The binder covers a mostly helical surface of a prephenate dehydrogenase from Alteromonadaceae, possibly a single domain of the enzyme. Two stretches of helix and a short loop present a mixture of hydrophobic and polar side chains to an antibody Fv. Every structure here is a prediction, and every binding outcome is inferred from those models rather than measured.

Target sequence: MLNILENIRQNLALAYEKAQECDQILDQLQQNGQGKFSAIFTDGFVTQATRFKPYVEEIAQDFYPYTQLSEAQQQQIEPQVLAAIVVKLEKVFSTQAKFQQSVSEAE

Starting Fv: VH: QVQLQQPGAELVKPGASVKLSCKASGYKFTESYIHWVKQRPGHGLEWIGEIWIEFNLINYNEKIQKKATLTADKSSSTAFMQLSSLTSEDSAVYYCARESPNQFLGVWGAGTTVTVSS VL: DILLTQSPAILSVSPGERVSFSCRASQSVSDQLHWYQQRTNGSPRLLIKYATERVSGIPSRFSGSGSGTDFTLSINSVESEDIANYYCQQSNGLPRTFGSGTKLEIK

In silico complex, binder last:
């Protein structure tokens, strides 16, 4: 269980770093009047935003309670409860990758 | 040698703001939370809030709303707390403390004494 | 907010005596209860985490017990260096809260 929680934390950190990079590009596009700006995700998140950071912050907030458990409590976590967090992370990574590829191709 | 380094004292005027620093060393700054705790002379400890450095996720004590703003600078491994609209009730020692997995608040700074005087 | 009530406010004992500190929570905090020592002019020092787990480097004369709402810190043979204020703190809910403290004095 500790390895699973640490892996989620590391991937969340990576998604956040990528979100900052992607959001800087989105800021430049908006300043230049380029692109269409609507919510990045239409389902799977409570958040509705035109940037990536708020979505990663939602995942971090979902994960926060598990980081506050004692080791004994962490061993009682059913793996399925963590699956929802992983699904959200995968959605973010996939969309970030597609966005970064589209930006690279336009350059 | 995990350490949290805080300046010893700050003298400020009523109505002003002050930004307190907490410089971390000896661990990966982004892997933990930084908590801030207030202690007035002759009083106990009051939790101000926490910041999850990695994700800039902040929880504040509701009773201290609009007084404190927590931030962090990852490049300098420094957490900050800005206190605004200072009054004599804000004169206190302010501690920062590190929360790490399964160790909770095992490392504390020496505290910064804030004195608000006219 | 979860209220932590510490009693008594002052404990006065002779060297070598056993002493117990009480902390009662207004609602269950599970095992999320921690004990700190604060000597005059010092920073808080974590003694016991998660109700019962002594922190590395803390003398074996310190121990913690309890769960839910009733918690006890014990020193089985008080030494002069133990003169301090002792605080409990809960991490089960937000905001985090501390007890009002118990001062240990040596007769």

H: and L: mark the binder's heavy and light chains, numbered sequentially rather than by an antibody scheme; target residues have no prefix. At the start, CDR-H2 lies across L12, A13, Y16 and the helix from A60 to T67. Both chains meet Y64 and Q68, and the light chain reaches on to S70 and Q73.

## Trial 1: H:Y33F + H:L105M

H:Y33, in CDR-H1, packs against Y64 and hydrogen-bonds to T67, while H:L105, in CDR-H3, has no lasting target contact. Predicted binding is improved, and this becomes the working design. H:F33 still rests on Y64, H:M105 stays clear, and L:Y50 picks up L69. The hydrogen bond to T67 appears dispensable, though neither swap can be credited alone.

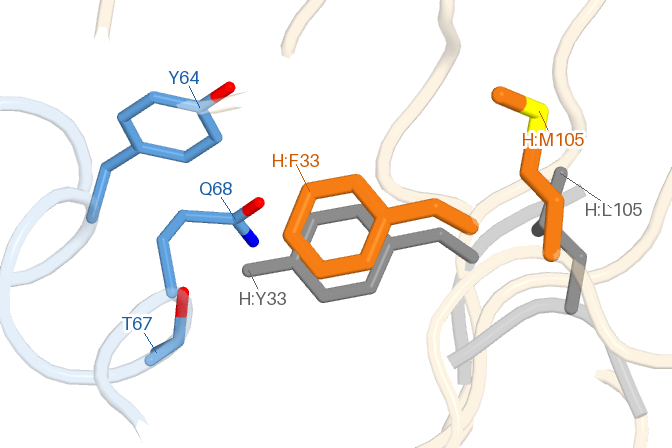
H:Y33F + H:L105M near Y64, T67 and Q68, with old side chains in gray, new ones in orange and target residues in blue. These views use one predicted model apiece and draw its polar contacts as dashes; the text counts only contacts that most of the models share.

## Trial 2: H:F55I + L:Y50N

H:F55, in CDR-H2, sits against L12, A13, Y16 and A60; L:Y50, in CDR-L2, covers L69 and S70. Computed binding goes down sharply, and the model cannot place the Fv reliably. Removing an aromatic ring from each end of the interface probably costs too much packing.

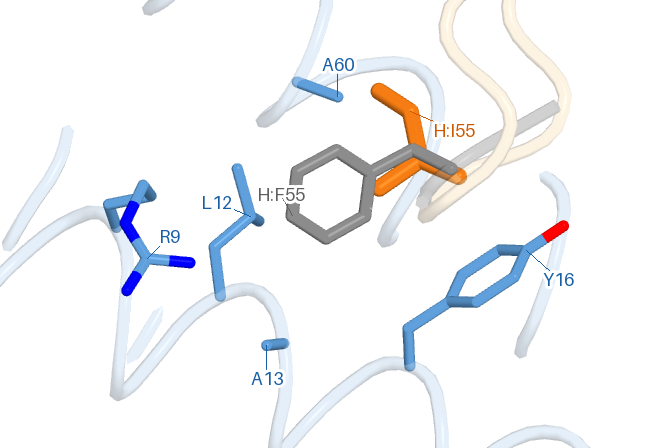
H:F55I, laid onto the earlier pose, with R9, L12, A13, Y16 and A60.

## Trial 3: H:E99Q + H:Q103E

Both positions are in CDR-H3, where H:E99 hydrogen-bonds to Q68 and H:Q103 makes no persistent contact. Predicted affinity is higher, so both swaps join the working design. H:Q99 keeps the bond, H:E103 stays off the target, H:N59 gains a hydrogen bond to Y64, and L:Y50 loses L69. An amide may suit the neutral Q68 because it pairs without burying a charge.

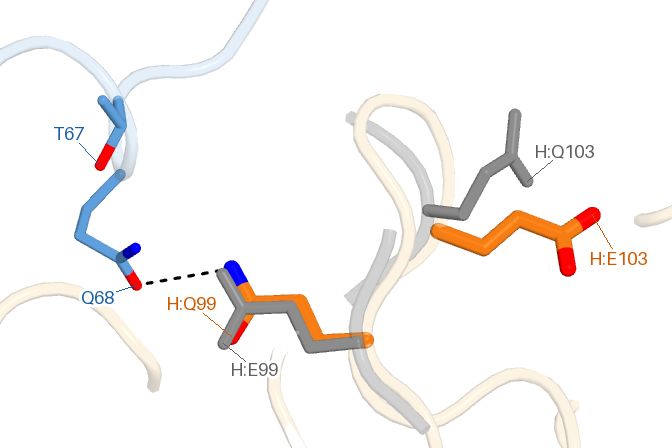
H:E99Q + H:Q103E beside T67 and Q68.

## Trial 4: H:P101M + L:G93K

Neither H:P101 in CDR-H3 nor L:G93 in CDR-L3 touches the target consistently. Predicted binding is essentially unchanged, and the swaps are not kept. H:M101 grazes T67 and Q74, and L:K93 finds no partner. H:N102 now engages E71, Q74 and the L69 backbone, but H:L57 loses A60 and H:N59 its bond to Y64, so gains and losses may cancel.

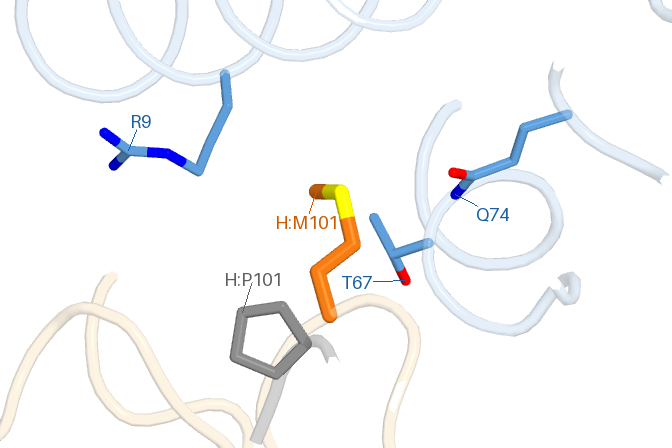
H:P101M with R9, T67 and Q74.

## Trial 5: H:E50V + H:N59L

These CDR-H2 residues both hydrogen-bond to Y64, and H:E50 also packs against it. Predicted affinity is far lower, with no dependable docked structure. Valine and leucine cannot hydrogen-bond through their side chains, so the likely problem is stripping two partners from the Y64 hydroxyl.

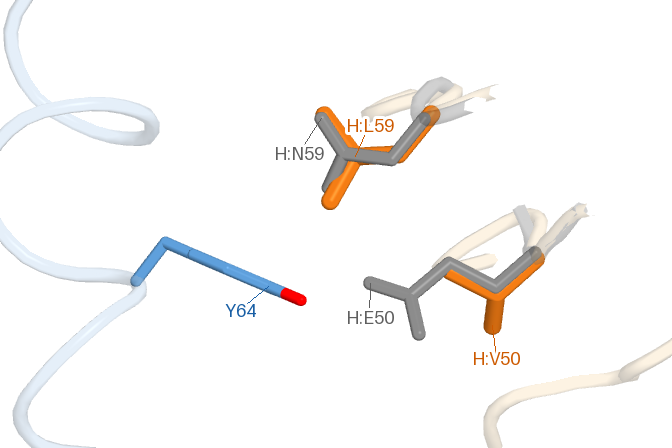
H:E50V + H:N59L, laid onto the earlier pose, around Y64.

## Trial 6: H:F33L + L:Q32L

H:F33 leans on Y64, and L:Q32, in CDR-L1, hydrogen-bonds to Q73 and the Q68 backbone. Computed binding goes down. H:L33 still reaches Y64, but L:L32 merely packs against S70. H:W52 loses T67 and H:N59 its bond to Y64, although H:E54 forms a salt bridge with R9. Losing the glutamine's hydrogen bonds is a plausible cause, and the missing ring may contribute.

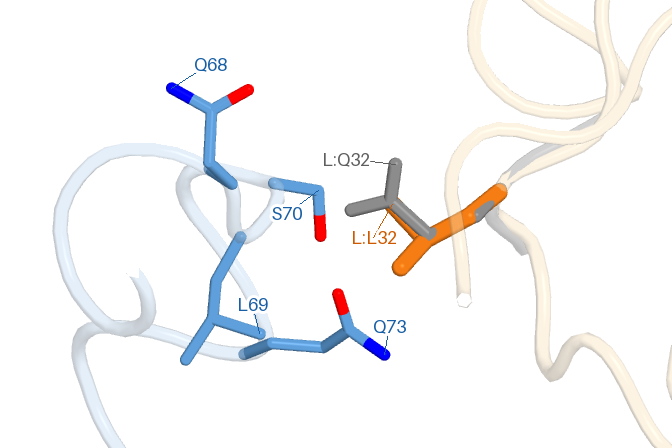
L:Q32L among Q68, L69, S70 and Q73.

## Trial 7: H:E31S + L:Y50W + L:N92D

H:E31 in CDR-H1 brushes R9, L:Y50 rests on S70, and L:N92 in CDR-L3 just reaches Q73. Predicted affinity is about the same, and the working design stands. H:S31 and L:D92 make no stable contact, L:W50 spans L69 and S70, and H:E54 pairs with R9. The loop seems to accommodate a larger ring without obvious benefit.

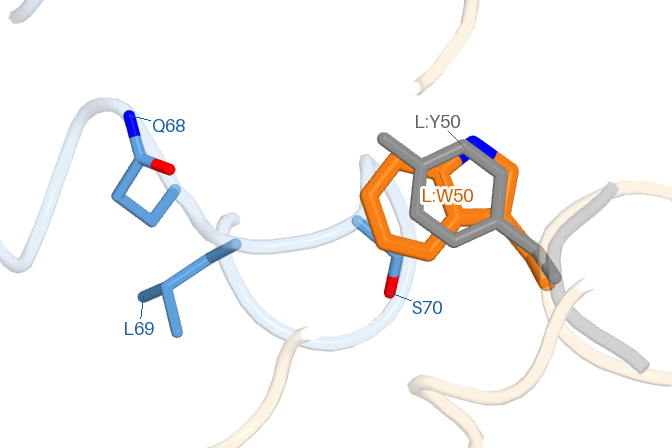
L:Y50W next to Q68, L69 and S70.

## Trial 8: H:L57D + L:D31E + L:L94I

H:L57 in CDR-H2 packs against A60 and Q61, L:D31 in CDR-L1 hydrogen-bonds to S70, and L:L94 in CDR-L3 touches Y64. Predicted binding is greatly reduced. H:D57 trades its packing for a hydrogen bond to Q61, and L:E31 leaves S70 and only skims Q73. L:I94 stays on Y64, but H:E50 no longer packs there. A carboxylate is probably a poor cover for A60, and glutamate may be too long for the S70 bond.

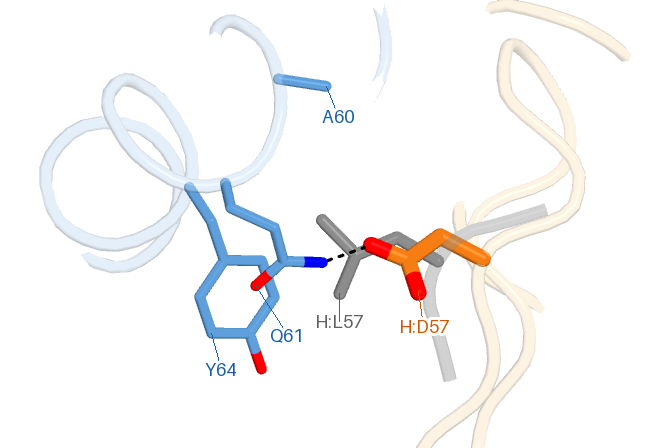
H:L57D with A60, Q61 and Y64.

## Trial 9: H:L57P + L:D31G

The swaps again replace the leucine on A60 and Q61 and the aspartate bonded to S70. Computed binding goes down steeply, and the model settles on no convincing complex. Proline may distort CDR-H2, while glycine has no side chain to offer S70; either could be responsible.

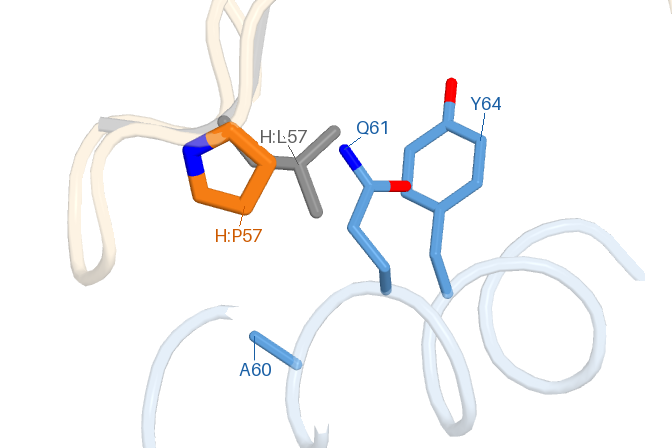
H:L57P with A60, Q61 and Y64.

## Trial 10: H:I34M + H:L57I

H:I34, beside H:F33, has no regular target contact, and H:L57 lies on A60 and Q61. Predicted binding is effectively unchanged, so neither swap carries forward. H:I57 holds both contacts, H:M34 makes none, and H:F33 adds T67. This spot seems to accept another branched hydrophobic side chain.

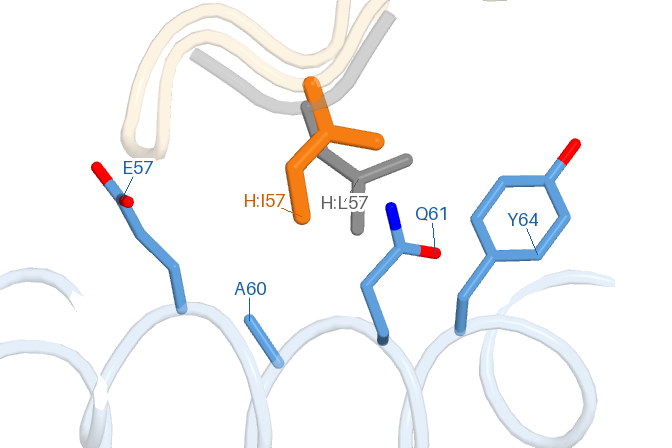
H:L57I near E57, A60, Q61 and Y64.

## Trial 11: H:F55M + L:S30R

H:F55 covers L12, A13, Y16 and A60, while L:S30, in CDR-L1, hydrogen-bonds to Q73. Predicted affinity is much lower. H:M55 loses A13, and L:R30 only glances off L69 and Q73, although L:D31 now bonds to Q73 and H:F33 reaches T67. Flexible methionine may fit the patch less well than a flat ring, and arginine may be too bulky for the serine's place.

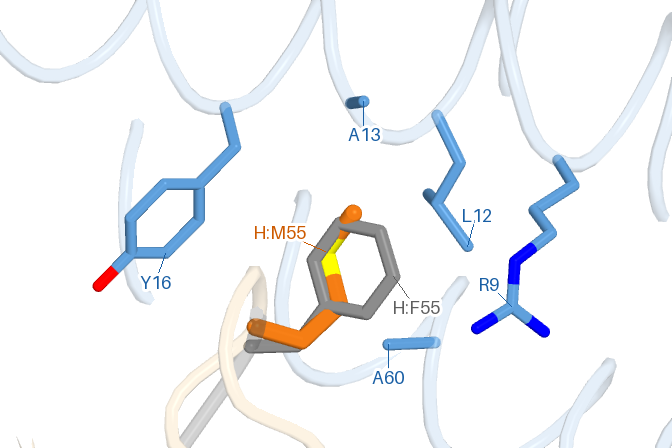
H:F55M against R9, L12, A13, Y16 and A60.

## Trial 12: H:N56D + H:N59S + L:Y50R

H:N56, in CDR-H2, lightly touches Y16, H:N59 hydrogen-bonds to Y64, and L:Y50 packs against S70. Predicted binding is severely reduced, with no trustworthy placement of the Fv. Serine may fall short of Y64, and the new charges may be poorly accommodated, but these effects cannot be separated.

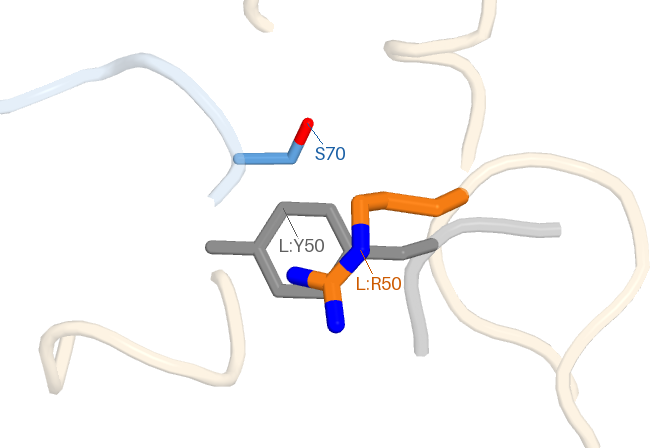
L:Y50R beside S70.

## Trial 13: H:E54A + H:F55I + L:Q32R

In the working design, H:E54 of CDR-H2 rests on A13, H:F55 covers its hydrophobic patch, and L:Q32 bonds to Q73 and the Q68 backbone. Computed binding goes down. H:A54 keeps A13, but H:I55 loses it, and L:R32 only brushes Q68, L69 and Q73. H:L57 also slips off A60. New packing by H:F33, H:W52 and L:Y50 apparently cannot make up for the lost ring and hydrogen bonds.

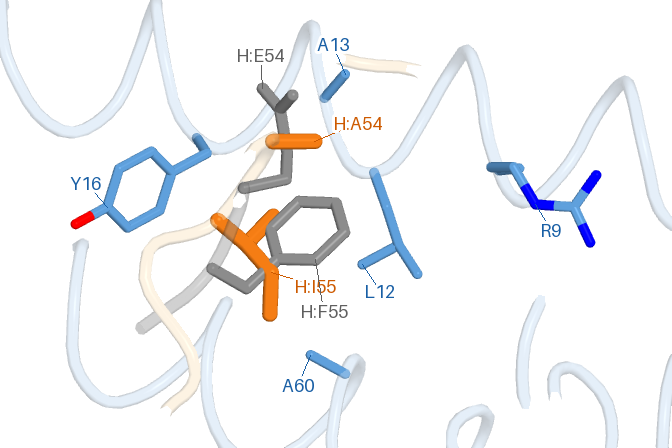
H:E54A + H:F55I with R9, L12, A13, Y16 and A60.

## Trial 14: H:F55N + L:S30D

These swaps replace the ring on L12, A13, Y16 and A60 and the serine bonded to Q73. Predicted affinity is far lower, and no reliable binding arrangement emerges. A small polar amide is probably a poor match for that hydrophobic patch, though the aspartate may share the blame.

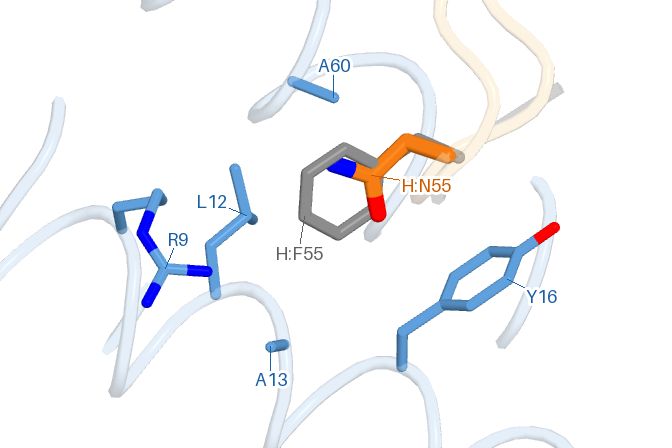
H:F55N, laid onto the earlier pose, with R9, L12, A13, Y16 and A60.

## Trial 15: H:F55Y + H:L57V + L:Y50L

H:F55 sits on L12, A13, Y16 and A60, H:L57 on A60 and Q61, and L:Y50 on S70. Predicted binding is improved, and all three swaps enter the working design. H:Y55 packs against L12, Y16 and A60 and hydrogen-bonds to the A13 backbone, while H:V57 and L:L50 keep their predecessors' contacts. H:N59 now packs on Y64 instead of bonding to it. Q73 exchanges its bond from L:S30 for one from L:N92 and gains packing from L:Q32. A ring with an added polar anchor is an attractive explanation, but tyrosine is never tested alone.

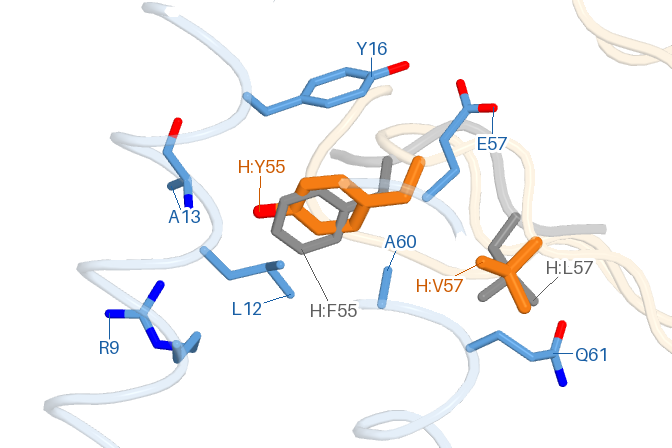
H:F55Y + H:L57V with L12, A13, Y16, A60, Q61 and neighboring target residues.

## Trial 16: H:Y55V + H:V57Q

H:Y55 covers L12, Y16 and A60 and bonds to the A13 backbone; H:V57 packs against A60 and Q61. Computed binding goes down. H:V55 retains the packing partners but loses the bond, and H:Q57 only skims E57, A60 and Q61. H:F33 and H:W52 gain contacts, while H:N59 loses Y64 and the light chain loosens around Q73. Both replacements probably fit the helical surface less closely.

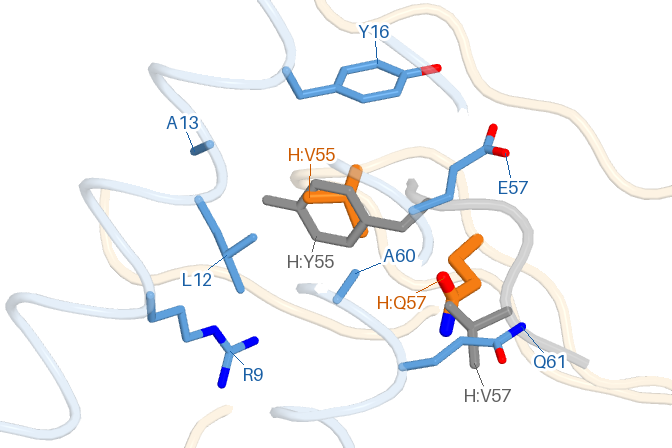
H:Y55V + H:V57Q with L12, A13, Y16, E57, A60, Q61 and nearby R9.

## What the target wants

The best design is that of trial 15, carrying H:Y33F + H:F55Y + H:L57V + H:E99Q + H:Q103E + H:L105M + L:Y50L. Its predicted affinity is much higher than that of the starting Fv, and its interface is modelled with confidence.

Final Fv: VH: QVQLQQPGAELVKPGASVKLSCKASGYKFTESFIHWVKQRPGHGLEWIGEIWIEYNVINYNEKIQKKATLTADKSSSTAFMQLSSLTSEDSAVYYCARQSPNEFMGVWGAGTTVTVSS VL: DILLTQSPAILSVSPGERVSFSCRASQSVSDQLHWYQQRTNGSPRLLIKLATERVSGIPSRFSGSGSGTDFTLSINSVESEDIANYYCQQSNGLPRTFGSGTKLEIK

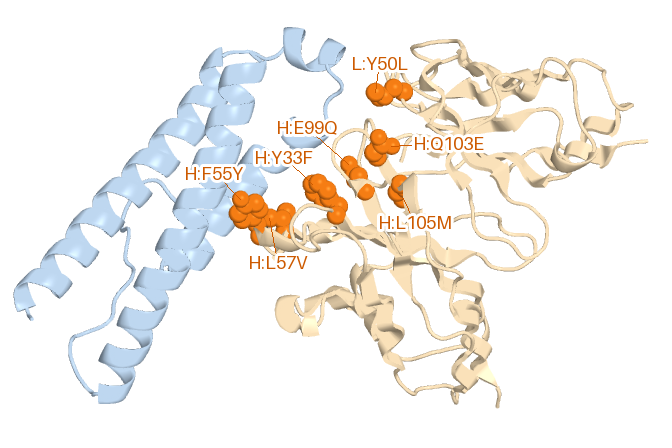
The whole final complex, with the target in pale blue, the binder in pale orange and side chains that differ from the start as orange spheres.

The predictions favor an aromatic ring at H:55 over L12, Y16 and A60, with tyrosine also reaching the A13 backbone, and a branched hydrophobic residue at H:57 over A60 and Q61. At the center, Y64 takes packing from H:F33, H:W52 and H:N59 and hydrogen bonds from H:E50 and L:R96. Q68 pairs with H:Q99 and L:R96. Toward the loop, the models favor polar partners of suitable length, with L:D31 for S70, L:Q32 for the Q68 backbone and Q73, and L:N92 for Q73. Leucine or an aromatic residue at L:50 can cover S70.

The predictions argue against non-aromatic residues at H:55, polar residues or proline at H:57, asparagine or arginine at L:50, and removing the hydrogen-bonding partners of Y64 or replacing L:D31 or L:Q32. Because every trial combines swaps, these preferences remain inferences, best supported where several variants agree.